The target is a monooxygenase from Pseudomonadota. Its site is a helical stretch and the adjoining loops, where acidic side chains lie beside nonpolar ones.

Target sequence: MIYEIALLPVHKEQIETFRQAFAEVAPLLTRAKGYLGHMLAQGIETPERFNLIVRWASLEDHTPGFEASDDHQAFMQGLEAYFSAEPQVYHIEGTAFA

Starting minibinder, 73 residues: MLSKEERKALKAALKRIEKIKKKNKGLKIKKITVRVRPFEDDNGDENVLFMYYIKSENGRFFFIFIKIKVEKQ

Predicted starting complex, target first:
Amino acid sequence: MIYEIALLPVHKEQIETFRQAFAEVAPLLTRAKGYLGHMLAQGIETPERFNLIVRWASLEDHTPGFEASDDHQAFMQGLEAYFSAEPQVYHIEGTAFA
Amino acid sequence: MLSKEERKALKAALKRIEKIKKKNKGLKIKKITVRVRPFEDDNGDENVLFMYYIKSENGRFFFIFIKIKVEKQ
């Protein structure tokens, strides 16, 4: 199983509006080819830092597949105003929780 | 010397940057990072994805993604 891990630092004063903005653009992600689920997880130690965890059928479905799509462009345009620092994205491979 | 695909992507990215500046008065760009990903689409055609990560002087971020299809000779 392939997981995208996106570390999303947001402005402290915009946490609730960021959640609303994410909900509005989430369909652009959830309809993507190879999308298998996601979680937007708020940091406990640092509540202004979010982890977007996305399960993909393959690495190629996320990058370049989704990243090259018009939907990805619109998804990022809806969220970019909230970032307080550059997002960091990487991928991991694993099995379900044991 | 920029390739044909690089010139096309840069031209498109500059147009989008001008739109961003019109919507954001006084915006000054601090840094632009570009990442390049060649790939094959579902039709078997070669493409290049250009990803422009833009940081402004006041700490805002903008993202521009340009896909250029590689022309066959």
């Amino acid at each position: 199983m392939i997981y995208e891990i996106a570390l999303l630092p947001v402005h402290k004063e915009q946490i609730e509006t960021f959640r609303q903005a994410f909900a509005e653009v989430a369909p652009l992600l959830t309809r993507a080819k190879g999308y298998l689920g996601h979680m937007l997880a708020q940091g406990i130690e640092t509540p202004e830092r979010f982890n977007l965890i996305v399960r993909w059928a393959s690495l190629e479905d996320h990058t370049p597949g989704f990243e090259a799509s018009d939907d990805h462009q619109a998804f990022m345009q809806g969220l970019e105003a909230y970032f307080s620092a550059e997002p960091q994205v990487y991928h991991i491979e694993g099995t379900a929780f044991a | 010397m920029l390739s044909k695909e690089e010139r096309k992507a840069l031209k498109a990215a500059l147009k989008r940057i001008e739109k961003i500046k019109k919507k954001n008065k006084g915006l000054k760009i601090k840094k632009i990072t570009v990442r390049v990903r060649p790939f094959e689409d579902d039709n078997g055609d070669e493409n290049v994805l250009f990803m422009y990560y833009i940081k402004s002087e006041n700490g805002r971020f903008f993202f521009i993604f340009i896909k250029i299809k590689v022309e066959k000779q």

The binder meets the site mainly through its third strand. All structures and binding effects described here come from computation, not measurement.

## Trial 1: Positions 53 and 62

The binder takes alanine in place of Tyr53, which grazes target Glu86, and tyrosine in place of Phe62, which rests on target Glu80. Following these replacements, predicted binding is essentially unaltered, and the start remains the incumbent, the best design so far. Ala53 and Tyr62 lie against the same partners, suggesting some tolerance at both positions.

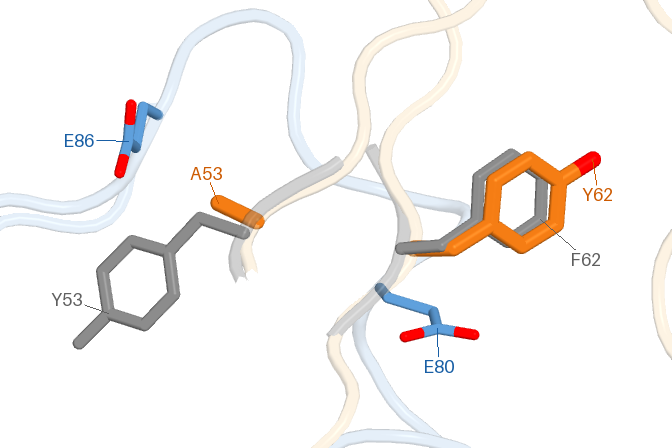
Tyrosine for Phe62 and alanine for Tyr53 (old gray, new orange), with target Glu80 and Glu86 (blue). Each close-up shows one of several predicted models, with close polar atoms joined by dashes; the text follows the consensus of the predictions, so the two can differ.

## Trial 2: Positions 63 and 65

Arginine goes in place of Phe63, which contacts target Met76, Glu80, Phe83 and Pro87, and serine in place of Phe65, which contacts target His72, Gln73 and Met76. This variant's modelled hold is far weaker. No reliable pose emerges, perhaps because too much nonpolar packing is lost.

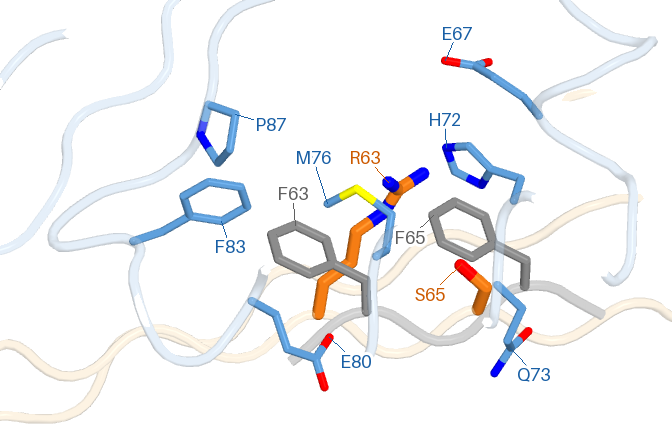
Arginine for Phe63 and serine for Phe65, with target His72, Met76 and Phe83.

## Trial 3: Position 65

Glutamine in place of Phe65 removes the ring beside target His72, Gln73 and Met76. Predicted affinity is higher, and this variant becomes the incumbent. The pose shifts, and Gln65 hydrogen-bonds to target His72 and the backbone of target Glu67 and Ser69, while binder Lys67 bonds to the backbone of target Ala68. The amide probably satisfies polar groups that a phenyl ring cannot, outweighing lost bonds to target Gln73.

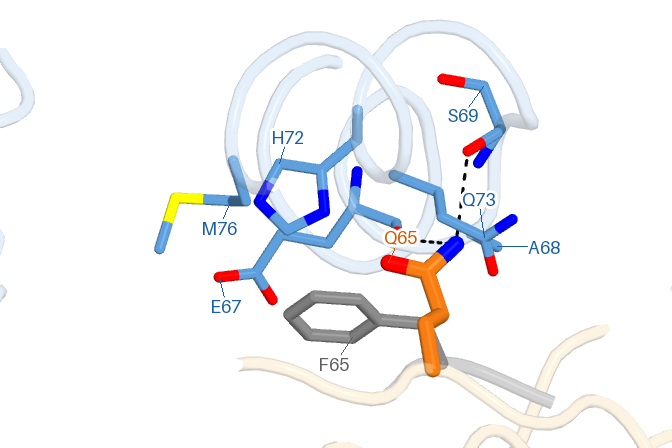
Glutamine for Phe65, with target Glu67, Ser69, His72 and Gln73.

## Trial 4: Positions 49 and 61

Aspartate stands in place of Leu49, a second-strand residue against target Glu67 and Ala68, and glutamine in place of Phe61, which covers target Ala85 and Glu86. Computed affinity falls sharply. The binder docks differently, with Gln61 now at target Glu67 and His72, so the original nonpolar pair may help fix its orientation.

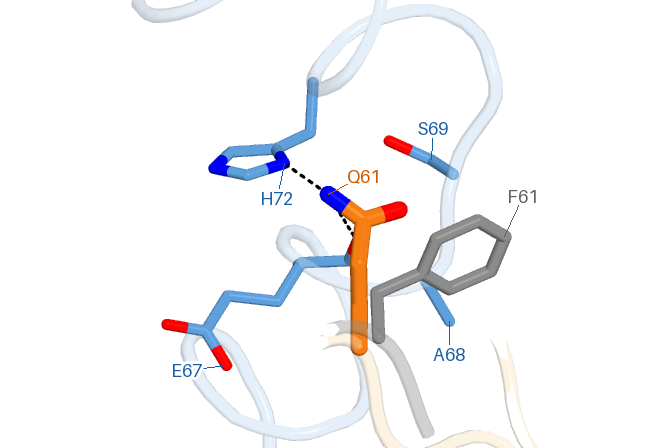
Glutamine for Phe61, the old binder overlaid on the new pose, with target Glu67 and His72.

## Trial 5: Positions 62 and 65

This trial puts tyrosine in place of Phe62, beside target Glu80, and phenylalanine in place of Gln65, the partner of target Glu67, Ser69 and His72. The sequence is predicted to bind much more loosely. Phe65 regains its earlier packing but lacks the amide's hydrogen bonds. That is the likelier cause, since Tyr62 appears tolerated in trial 1.

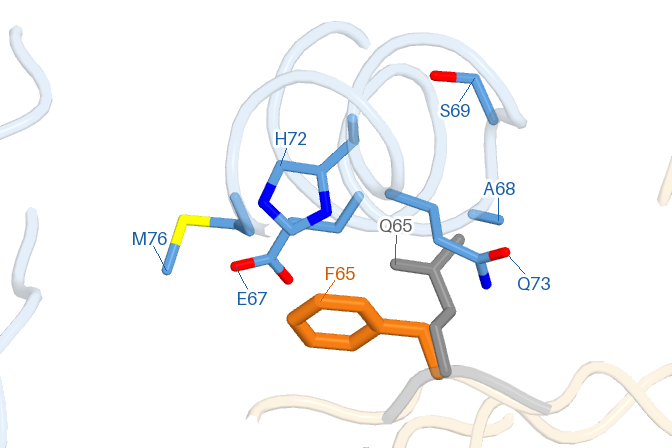
Phenylalanine for Gln65, with target Glu67, Ser69, His72 and Met76.

## Trial 6: Positions 37 and 51

Isoleucine in place of Arg37, which skims target Thr63 and Glu67, accompanies lysine in place of Met51, which lies against target Glu67. The predicted change is a large decrease in binding. Lys51 forms a salt bridge with target Glu67, but binder Lys67 loses one with target Asp70. A new ion pair may not repay the cost of stripping water from its charges.

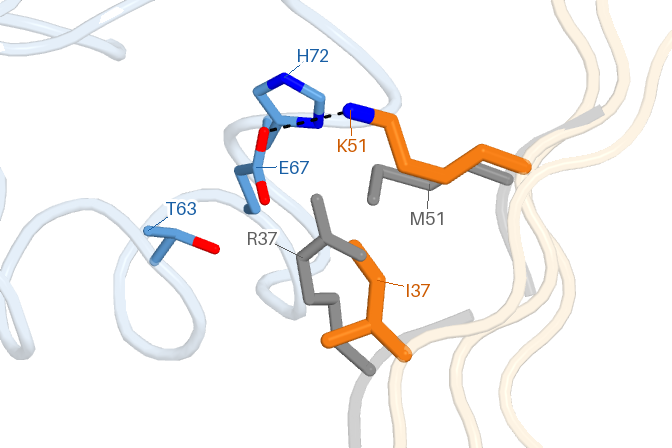
Lysine for Met51 and isoleucine for Arg37, with target Thr63, Glu67 and His72.

## Trial 7: Positions 51 and 61

The binder receives alanine in place of Met51, next to target Glu67, and tyrosine in place of Phe61, over target Ala85 and Glu86. Following these replacements, modelled binding is greatly reduced. Tyr61 adds a hydrogen bond to the backbone of target Glu86, whereas Ala51 loses steady contact. Together with trial 6, this suggests that methionine's packing matters, although neither trial isolates it.

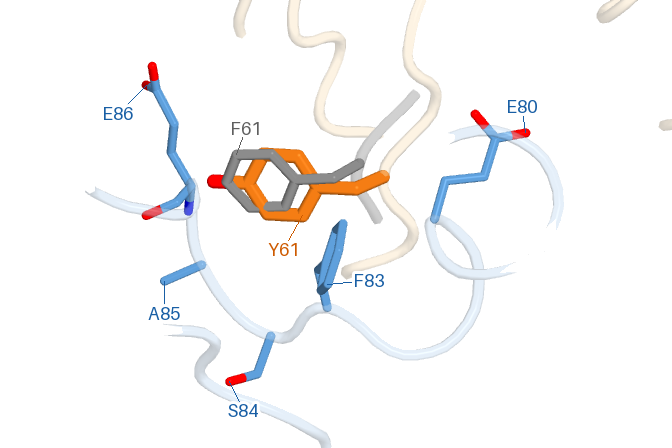
Tyrosine for Phe61, with target Phe83, Ser84, Ala85 and Glu86.

## Trial 8: Positions 33 and 37

On the first strand, lysine goes in place of Thr33, which brushes target Glu86, and isoleucine in place of Arg37, at the fringe of target Thr63 and Glu67. The predicted hold is stronger, and both replacements join the incumbent. Lys33 forms a salt bridge with target Glu86, while Ile37 remains marginal. The longer, positive side chain plausibly explains the gain, though it is not tested alone.

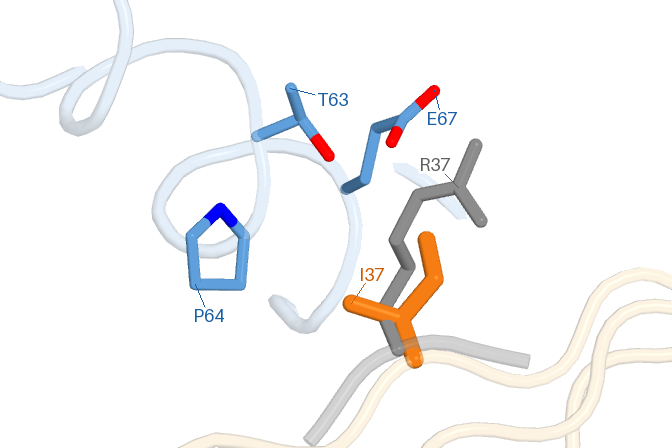
Isoleucine for Arg37, with target Thr63, Pro64 and Glu67.

## Trial 9: Positions 49 and 65

Phenylalanine in place of Leu49, on target Glu67 and Ala68, is paired with serine in place of Gln65, which bonds to target Glu67, Ser69 and His72. Expected affinity is far lower than the incumbent's. Phe49 keeps leucine's partners, but Ser65 bonds to target Gln73 instead. Serine is probably too short to reproduce glutamine's network.

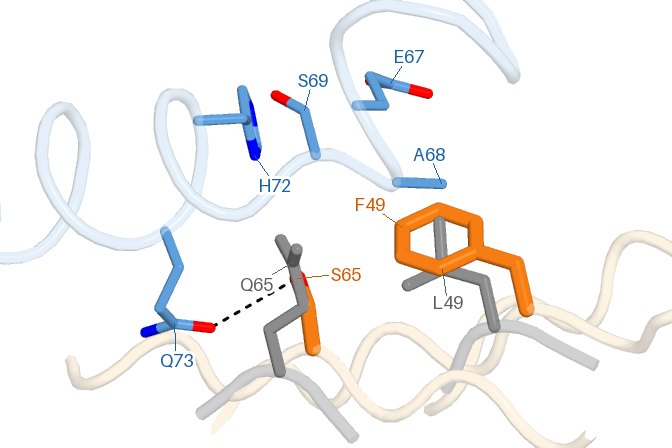
Serine for Gln65 and phenylalanine for Leu49, with target Glu67, Ala68, His72 and Gln73.

## Trial 10: Positions 47 and 53

The second strand takes methionine in place of Asn47, which has no lasting target contact, and threonine in place of Tyr53, now against target Glu86. Computed affinity improves, and both are carried forward. Met47 stays off the target, and Thr53 keeps the same partner. Binder Phe62 gains packing against target Glu80, and binder Phe63 against target Glu80 and Phe83, while other contacts lapse. The third strand may settle better, but neither replacement can be singled out.

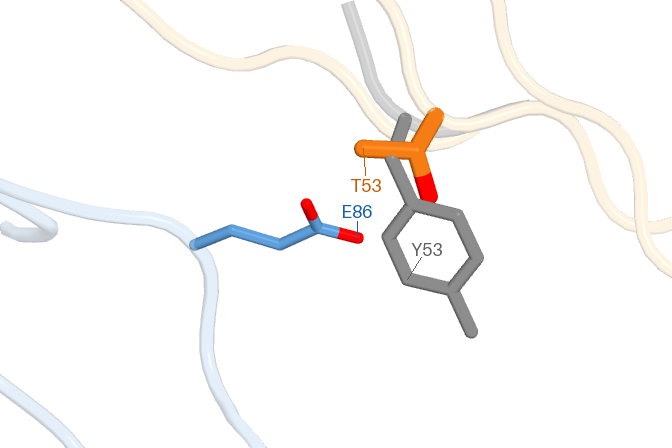
Threonine for Tyr53, with target Glu86.

## Trial 11: Positions 6 and 14

The binder's helix receives aspartate in place of Glu6 and lysine in place of Leu14, neither in steady contact with the target. The sequence is predicted to bind about as tightly, and the incumbent stays. The new residues also lie off the interface, which probably explains the result.

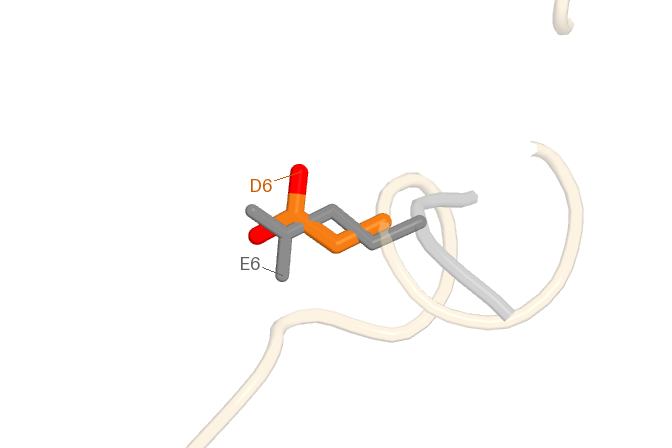
Aspartate for Glu6, with no target residue close enough to draw.

## Trial 12: Positions 49 and 63

Aspartate goes in place of Leu49, on target Glu67 and Ala68, and tyrosine in place of Phe63, among target Met76, Glu80, Phe83 and Pro87. The result is a steep decrease in predicted binding. Asp49 loses target Glu67, and Tyr63 loses target Pro87. Repulsion between carboxylates and a hydroxyl in nonpolar surroundings could both contribute.

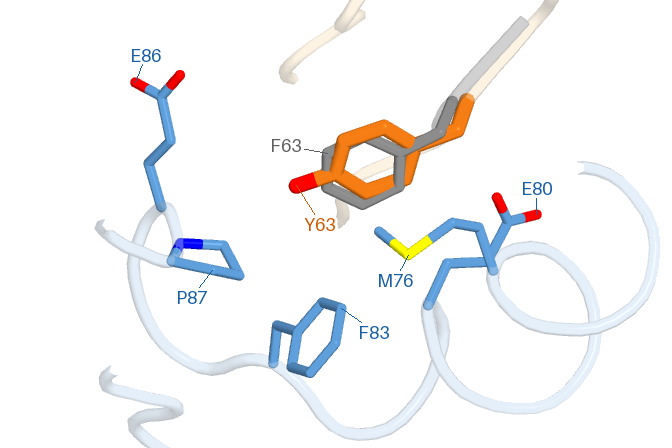
Tyrosine for Phe63, with target Met76, Glu80, Phe83 and Pro87.

## Trial 13: Positions 10 and 31

Isoleucine in place of Leu10 and arginine in place of Lys31 alter helix and first-strand positions without stable target contacts. Following these replacements, modelled binding is about the same, and neither is kept. Arg31 forms a salt bridge with target Glu86, perhaps redundant because binder Lys33 already pairs with it.

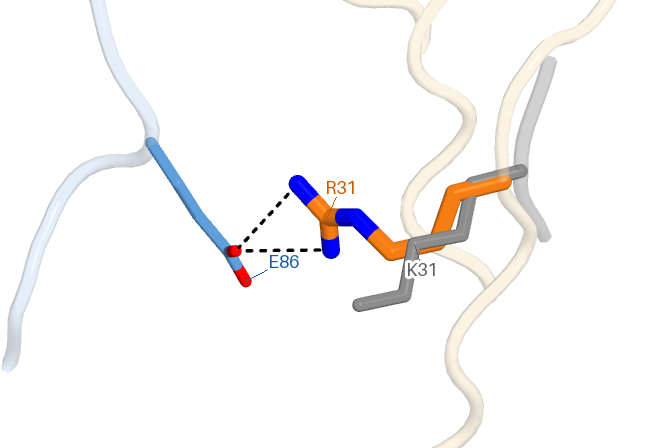
Arginine for Lys31, with target Glu86.

## Trial 14: Positions 49 and 63

Valine stands in place of both Leu49, beside target Glu67 and Ala68, and Phe63, which spans target Met76, Glu80, Phe83 and Pro87. This variant's computed hold is much weaker. The valine side chains reach only target Ala68 and Met76, respectively, although the backbone bond to target Glu80 survives. Nonpolar character without reach seems insufficient.

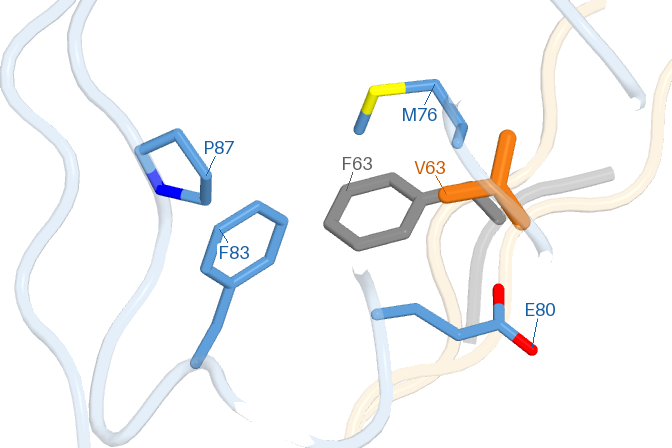
Valine for Phe63, with target Met76, Glu80, Phe83 and Pro87.

## Trial 15: Positions 61 and 65

The binder takes glutamine in place of Phe61, over target Phe83, Ala85 and Glu86, and methionine in place of Gln65, bonded to target Glu67, Ser69 and His72. Predicted affinity is far below the incumbent's. No dependable pose is found, possibly because aromatic packing and hydrogen bonding are removed together.

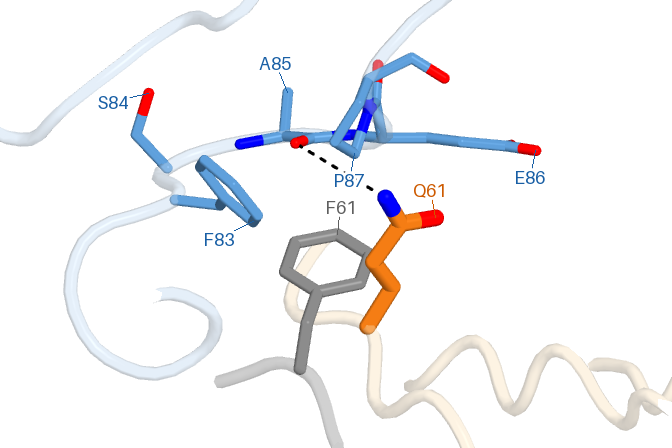
Glutamine for Phe61, with target Phe83, Ala85 and Glu86.

## Trial 16: Position 72

Proline goes in place of Lys72, a binder loop residue without steady target contact. Expected affinity is essentially unchanged, and the incumbent stays. Pro72 also finds no partner, and stiffening the chain's end probably matters little.

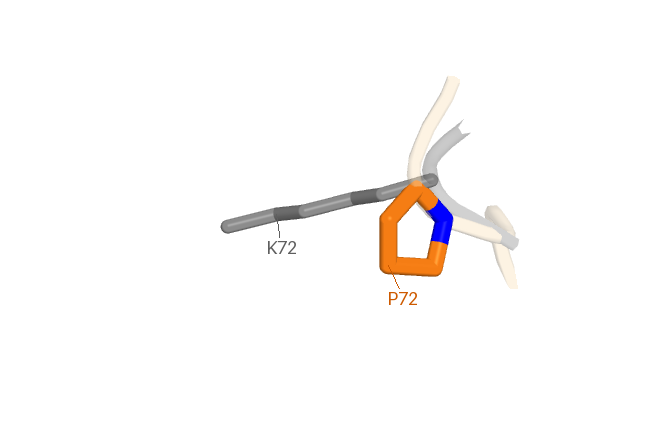
Proline for Lys72, with no target residue close enough to draw.

## What the target wants

The best design is that of trial 10, predicted to bind far better than the start. It carries Lys33, Ile37, Met47, Thr53 and Gln65.

Final sequence: MLSKEERKALKAALKRIEKIKKKNKGLKIKKIKVRVIPFEDDNGDEMVLFMYTIKSENGRFFFIQIKIKVEKQ

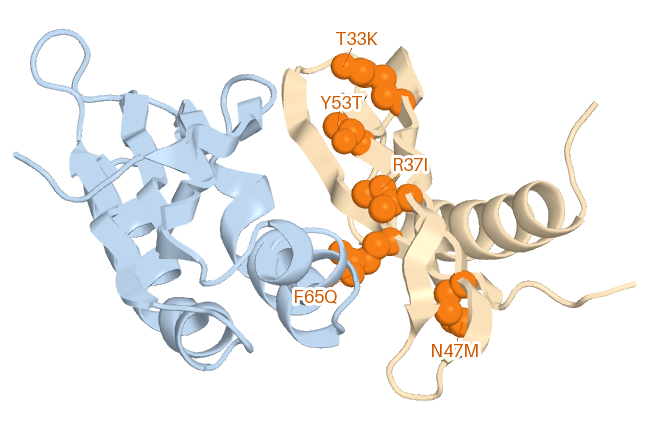
The final complex, target pale blue and binder pale orange, with side chains changed from the start as orange spheres.

The predictions favor a third strand with phenylalanine at binder position 61, over target Phe83, Ala85 and Glu86, and at 63, against target Met76, Phe83 and Pro87. At binder position 65 they favor glutamine, which reaches target His72 and nearby backbone and is the only gain traced to a single replacement. Around this core, they favor binder Leu49 and Met51 against target Glu67, and binder Lys33 and Lys67 opposite target Glu86 and Asp70.

Judging mostly from paired replacements, designs should avoid shortening or charging binder positions 49, 51 and 63, removing the ring at 61, or giving up the amide at 65. An added salt bridge does not by itself ensure better predicted binding.